Mutating a minibinder against the flagellar protein FliT

Target, FliT from Oxalobacteraceae: MTSQELMTIYENVASLTDQMVGAAQSNNWTLLAKLEEKCSLQVQAIKDNDVPVVLANEQREKKVCVINKILADDRKIRDITEPRMAQLSELMKSSSSQRKLFRAYQLDHRRA

Starting binder: EEEEEEETEEEKDEKLLKQLKKFKKKSKKTLIELLALTGVNPEELEIFVEQIEDEEEREEFMSALKKIKKKKKKQ

The two are predicted to dock like this:
């Protein structure tokens, strides 16, 4: 694996996590899961080519930037998904009447 | 008109909750593996771990960090 190929993988993961933020913002949970799977495959490609790669100074700096972006995107995704999971957990505990009111509110927003 | 069997809203919500929990678990594993492979500074990883509110999840991630530190020290 070349240094350019390794840098391309880091950039691919950052592009995928950026798309995952958009998917989460759009409530597209199927796309979110598909994008995560693509991230896992990119990481697997690094694992399969676990050979020391020497990076130039500019590449090392870019690697840090890209990794920090990936971490920031992960936080944004969690800030969206965690409240949604908490909301769903509360609905699982709620009475049927409360669920009907919540659903009516969401349907009204979609049609408006 | 015949009433067809459809998923109730409760069943849909339950499926979505399970899907999001699975995503969270898989996403965490992928991120830990990536950070281990890239040689990211353990101090930066600690910042990420401090943001984890779930104690069980935080302990899992801390265990993974210890394994990463051990492996690097042997190399």
């Amino acid at each position: 694996m070349t240094s350019q190929e390794l840098m391309t993988i880091y950039e691919n993961v950052a592009s995928l996590t950026d798309q995952m933020v958009g998917a989460a913002q759009s409530n597209n949970w199927t796309l979110l899961a598909k994008l995560e799977e693509k991230c896992s495959l990119q990481v697997q490609a690094i694992k399969d080519n676990d050979v020391p790669v020497v990076l130039a100074n500019e590449q090392r700096e870019k690697k840090v930037c890209v990794i920090n972006k990936i971490l920031a995107d992960d936080r944004k995704i969690r800030d969206i998904t965690e409240p949604r999971m908490a909301q769903l957990s509360e609905l699982m505990k709620s009475s049927s009447s409360q669920r009907k009111l919540f659903r009516a509110y969401q349907l009204d927003h979609r049609r408006a | 008109e015949e009433e067809e069997e459809e998923e109730t809203e409760e069943e849909k919500d339950e499926k979505l909750l399970k899907q999001l929990k699975k995503f969270k678990k898989k996403s965490k594993k992928t991120l830990i593996e990536l950070l281990a492979l890239t040689g990211v500074n353990p101090e930066e990883l600690e910042i990420f771990v401090e943001q984890i509110e779930d104690e069980e999840e935080r302990e899992e991630f801390m265990s993974a960090l210890k394994k990463i530190k051990k492996k690097k020290k042997k190399q």

The binder's long first helix lay across a helical face of FliT, running from target Met92, Leu88 and Trp29 to target Val43, Tyr10 and Lys63. All structures and binding effects here were a model's predictions, not measurements. Each candidate was compared with the reference, the best design up to that point. Residues are the binder's unless marked as the target's.

1. The first candidate carried F23Y, Q51E and I52V. Phe23 had packed against target Met20, Leu32, Glu36 and Ile77; Gln51 and Ile52 had no steady partners. The change was predicted to be neutral for binding, and the reference stayed. Tyr23 kept the same neighbours, suggesting room for a hydroxyl on the ring.

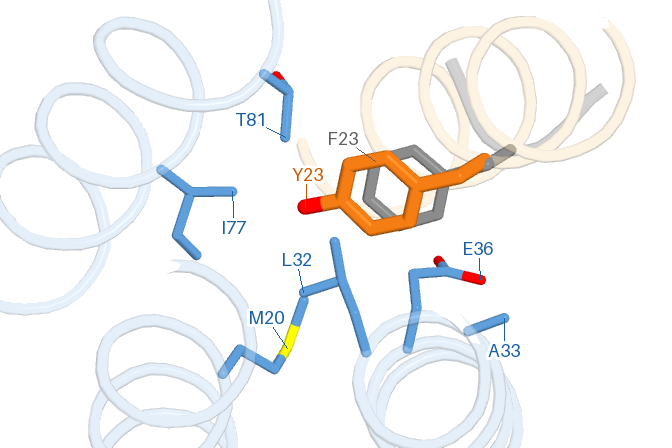
F23Y beside target Met20, Leu32, Glu36 and Ile77, with the old side chain gray, the new one orange and target residues blue. In every panel, a dashed line is a polar contact in that particular model; the text follows the consensus of the predictions, so the two can differ.

2. Next came E10Q, K21M and L31V. Glu10 had touched target Met92, Lys21 had grazed target Met85, and Leu31 had rested on target Leu71 and Asp74. Introducing them left predicted binding intact, and none was kept. Gln10 hydrogen-bonded to target Ser95 and Met21 packed more closely, while the shorter Val31 hardly reached its partners. Gains and losses may have cancelled.

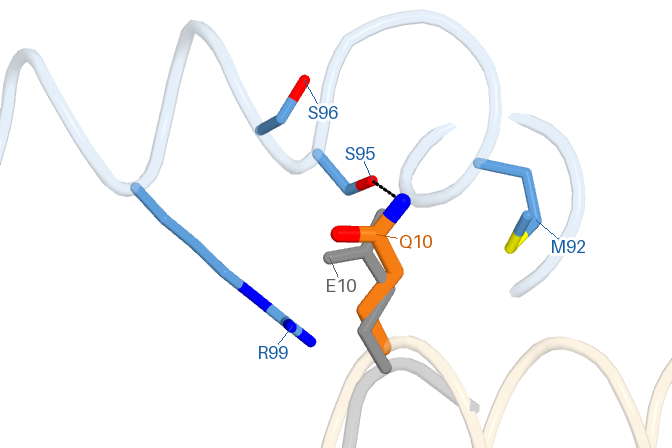
E10Q near target Met92, Ser95 and Arg99.

3. This candidate combined E1D, T38A and Q51G. Only Thr38 had held the target, through packing on its Tyr10 and Ile67 and a backbone hydrogen bond to its Lys63. In the model, the mutations appeared to boost binding greatly, making this the reference. Ala38 preserved those contacts, Gly51 brushed target Leu71 and Arg75, and Asp1 stayed free. Leu34 reached target Ile67, while Glu44 and Ile47 in the second helix engaged target Lys63 and Val64. Smaller side chains perhaps let the helices settle closer, though no mutation was isolated.

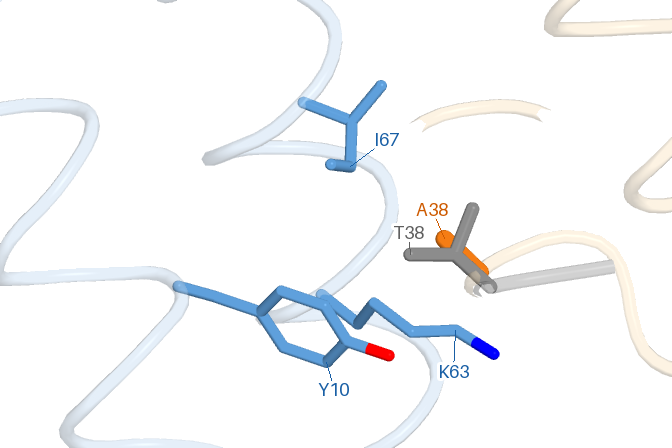
T38A with target Tyr10, Lys63 and Ile67.

4. E10D, E14A and E33K were applied together. Glu10 had touched target Met92 and Arg99, Glu14 had touched target Met92, and Glu33 had formed a salt bridge with target Lys47. Once they were introduced, the modelled interaction weakened, and they were dropped. Asp10 paired with target Arg99 and Arg103, but Ala14 scarcely reached target Met92. Lys33 hydrogen-bonded to target Gln44 yet sat near target Lys47, plausibly repelling it. Packing by residues 34, 35 and 38 also thinned.

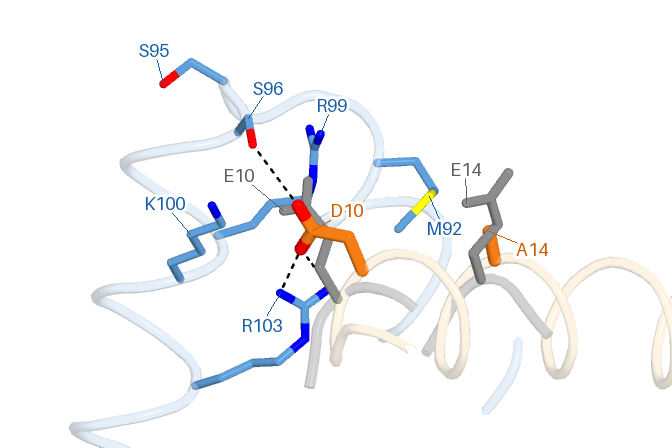
E10D and E14A near target Met92, Arg99 and Arg103.

5. F23L, T30I and G51S altered the ring at 23, the lightly touching Gly51, and Thr30, which had hydrogen-bonded to target Glu36 and packed on target Cys39 and Val43. The change was predicted to hurt binding severely and was discarded. Leu23 lost target Met20 and Ile77, Ile30 could not supply the hydrogen bond, and Ser51 made no steady contact. Poorer filling of the pocket at 23 and the missing hydroxyl at 30 were both plausible causes.

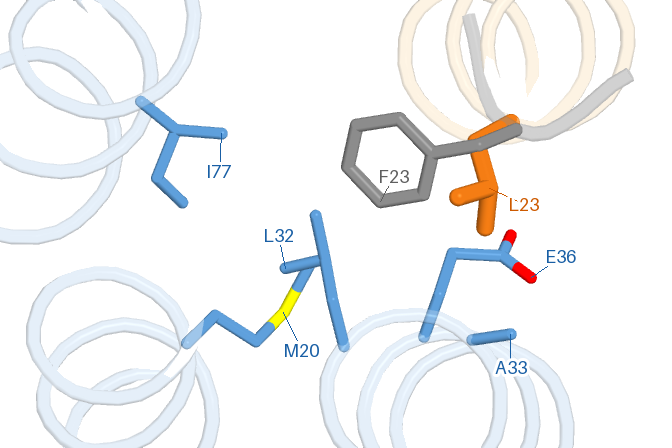
F23L among target Met20, Leu32, Ala33, Glu36 and Ile77.

6. The next candidate held E10M, E33D and L37W. Glu10 had touched target Met92 and Arg99, Glu33 had paired with target Lys47, and Leu37 had packed on target Ile46 and Lys47. Introducing them lowered predicted binding, so the reference stood. Met10 retained only target Met92. Asp33 and Trp37 kept their partners, but residues 34, 35 and 38 lost packing on target Ile67 and Leu71. The bulky indole may have displaced the helix.

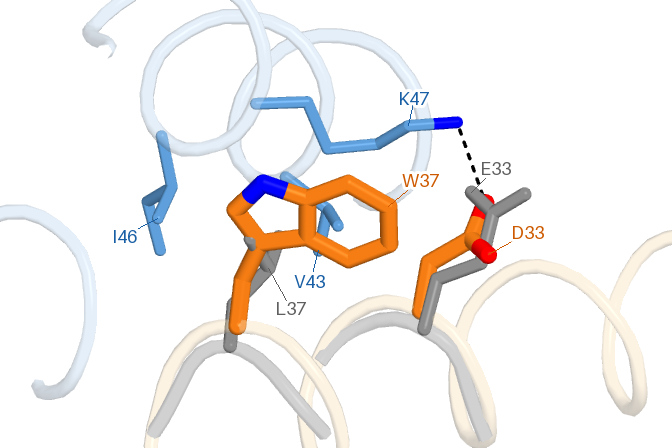
L37W and E33D beside target Val43, Ile46 and Lys47.

7. K21E, E33D and E57D followed. Lys21 had packed on target Met85, while Glu33 and Glu57 had bridged to target Lys47 and Arg78, respectively. Computationally, the set appeared to compromise binding and was not kept. Glu21 and Asp33 held their partners, Asp57 lost its own, and Glu44 and Ile47 let go of the target. As in candidate 6, Lys29 approached target Lys47, so the shorter acid at 33 may have drawn like charges together.

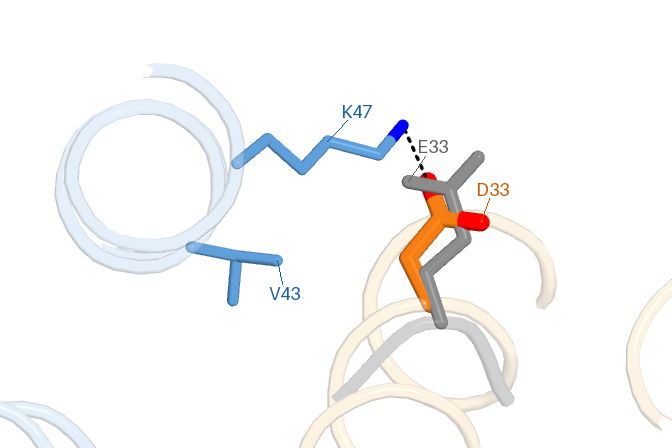
E33D with target Val43 and Lys47.

8. K26R and K72R exchanged two lysines for arginines. Lys26 had lain against target Glu36; Lys72 had no steady partner. With both introduced, the predicted interaction weakened, and the reference remained. Arg26 shifted to target Glu37, Arg72 found no partner, and Ile47 left target Val64. The larger head group at 26 possibly fitted less well.

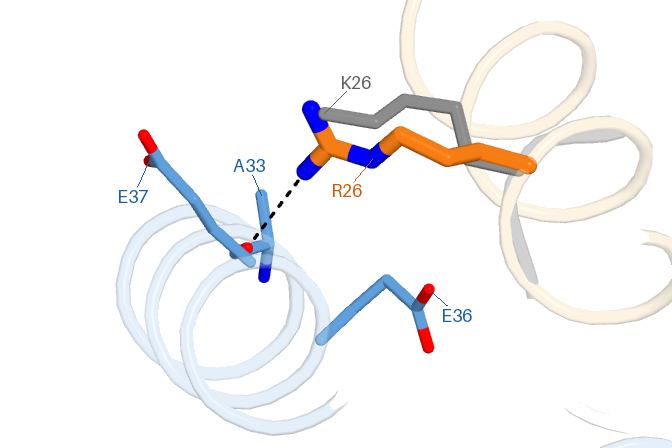
K26R near target Ala33, Glu36 and Glu37.

9. V40D was paired with K72R. Val40, in the loop after the first helix, had only grazed target Lys63, and Lys72 had been free. The change was predicted to help binding, and this candidate became the reference. Asp40 formed a salt bridge with target Lys63, and Arg72 formed one with target Asp50. These complementary charges probably outweighed the packing lost at Lys24 and Ala38, though their separate shares were unknown.

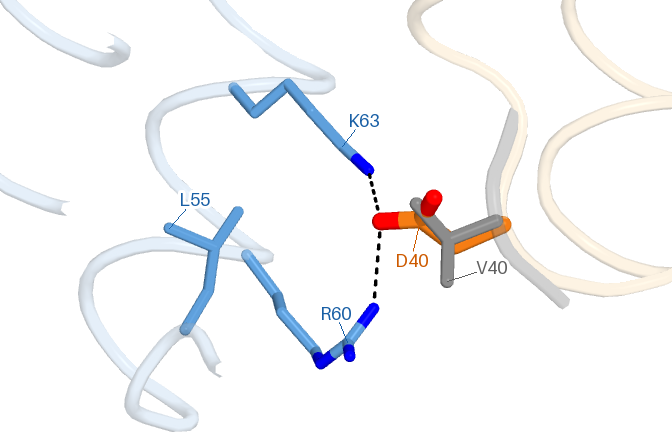
V40D near target Leu55, Arg60 and Lys63.

10. This candidate carried Q19K and I52L. Gln19 had packed on target Trp29 and hydrogen-bonded to its backbone; Ile52 had no steady contact. Introducing the pair left expected binding intact, and neither was retained. Lys19 still lay on target Trp29 but bonded to target Thr30, apparently an even trade. Leu52 just brushed target Leu71.

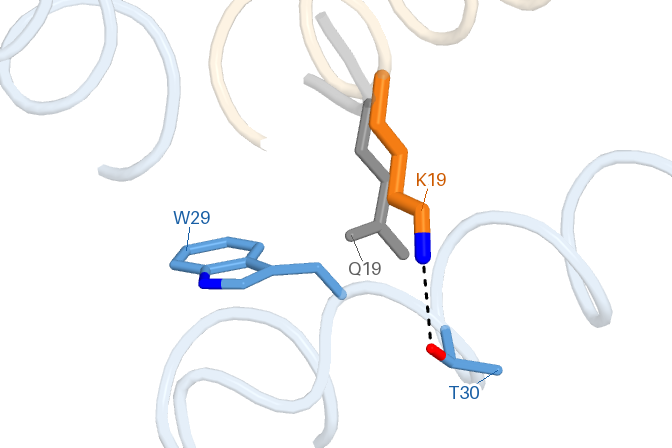
Q19K beside target Trp29 and Thr30.

11. E9P, K28S and E59K replaced residues with no steady target contact. In the model they appeared neutral for binding, leaving the reference in place. Ser28 grazed target Arg78 and the other two stayed free, consistent with positions peripheral to the interface.

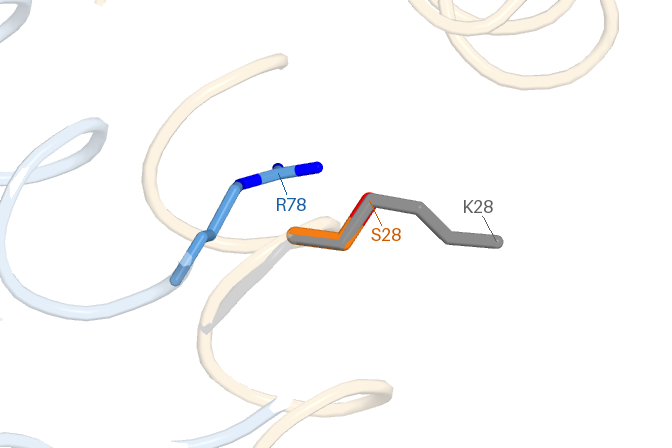
K28S near target Arg78.

12. E9P and K28S returned with I52L, again all at unengaged positions. Once they were introduced, the predicted interaction persisted about as before, and the reference stayed. Ser28 again brushed target Arg78, while Pro9 and Leu52 found no partner. Ile47 slipped off target Val64 without evident cost.

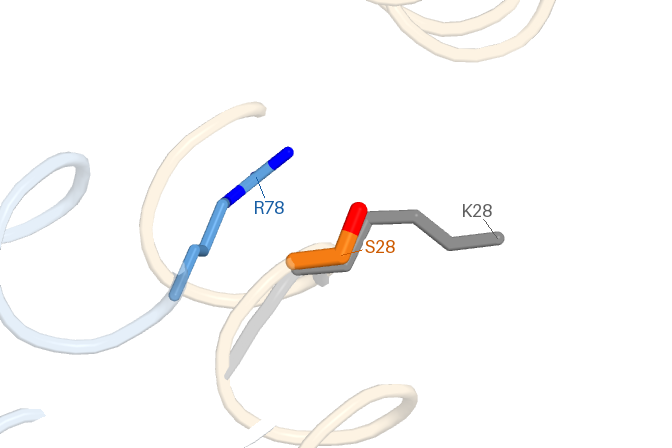
K28S and target Arg78.

13. Q19K was combined with E53A. Gln19 had held target Trp29, and the loop residue Glu53 had formed a salt bridge with target Arg75. The change was predicted to be neutral and was not adopted. Lys19 again bonded to target Thr30, and Ala53 only skimmed target Arg75, suggesting that this bridge contributed little.

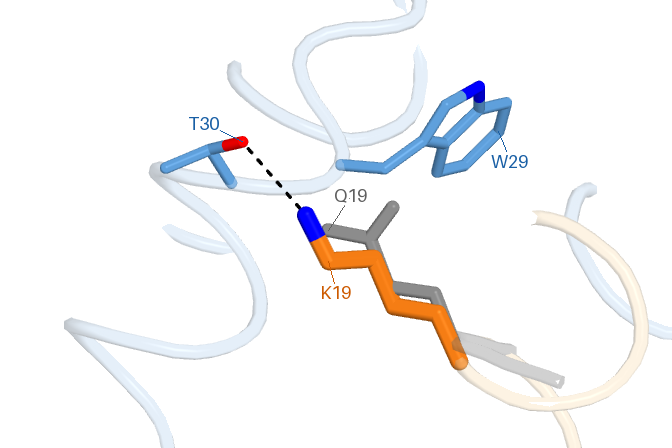
Q19K with target Trp29 and Thr30.

14. Next were E10D, K24R and F48V. Glu10 had engaged target Met92 and Arg99, Lys24 target Glu82 and Met85, and Phe48 target Ile67. Introducing them lowered predicted binding sharply, and they were dropped. Asp10 kept only its salt bridge, Arg24 switched to target Asp74, and Val48 touched target Ile67 and Leu71. Glu44 and Ile47 left target Val64, and Arg72 lost target Asp50. Removing the ring at 48 may have unsettled the second helix, but the causes could not be separated.

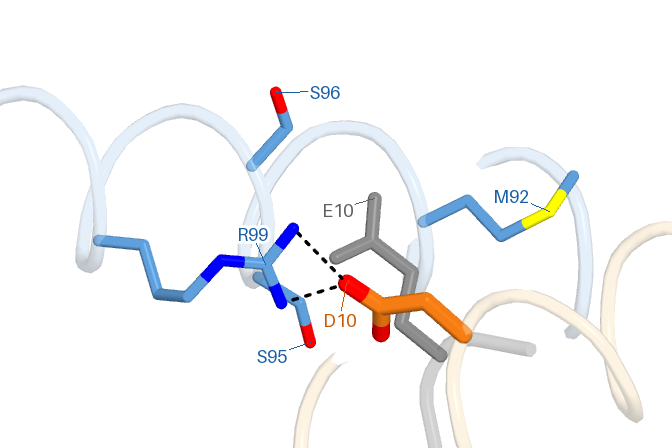
E10D near target Met92, Ser95 and Arg99.

15. E3N and E53A changed the free Glu3 and the residue bridging to target Arg75. The computed effect on binding appeared neutral, so the reference held. Asn3 stayed free, Ala53 packed on target Arg78, and Glu50 and Gly51 made backbone hydrogen bonds to target Arg75, perhaps compensating for the bridge.

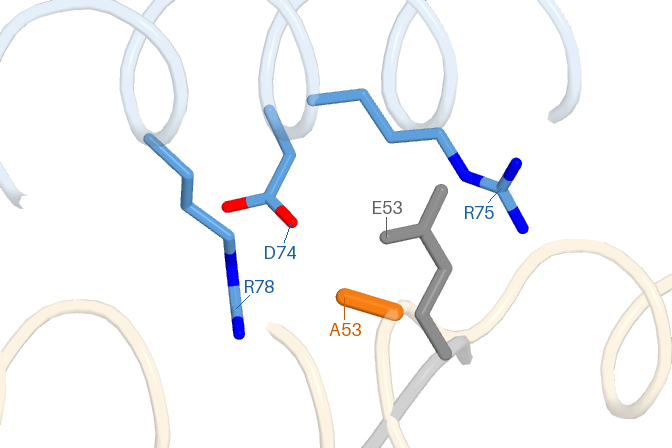
E53A near target Asp74, Arg75 and Arg78.

16. This candidate held K18R and E57D. Lys18 had no steady partner; Glu57 had paired with target Arg78. With both introduced, the modelled interaction was essentially unaltered, and neither was kept. Neither new residue held the target. That bridge therefore seemed dispensable, pointing toward K21E or E33D in candidate 7.

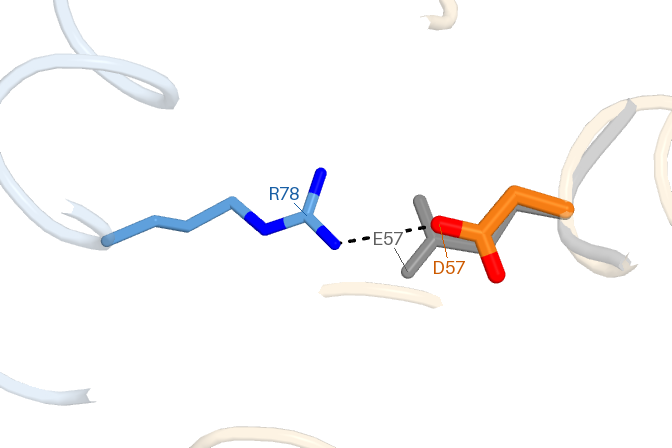
E57D near target Arg78.

Candidate 9, carrying E1D, T38A, V40D, Q51G and K72R, was the best overall. It had a confidently modelled interface and was predicted to bind far better than the start.

Final binder: DEEEEEETEEEKDEKLLKQLKKFKKKSKKTLIELLALAGDNPEELEIFVEGIEDEEEREEFMSALKKIKKKRKKQ

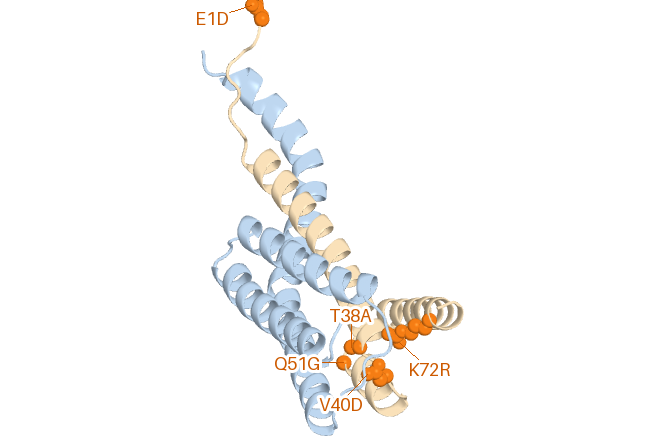
The final complex, with the target pale blue, the binder pale orange and side chains differing from the start as orange spheres.

For this target, the predictions favored a helix with a hydrophobic face: leucines at 16, 17 and 20 over target Trp29, Met85 and Leu88, an aromatic ring at 23 reaching target Met20 and Ile77, and leucines at 31, 34, 35 and 37 along target Val43, Ile46, Ile70 and Leu71. They also favored small residues at 38 and 51, with Phe48 on target Ile67. The preferred polar pairings were Lys24, Thr30, Glu33, Asp40 and Arg72 with target Glu82, Glu36, Lys47, Lys63 and Asp50, respectively. Positions 9, 19, 28, 52 and 53 tolerated the substitutions tried. Since mutations came in groups, the cautions remained inferences: avoid smaller side chains at 23 and 48, bulk at 37, loss of the hydroxyl at 30, aspartate at 10, lysine or aspartate at 33, and arginine at 24 or 26.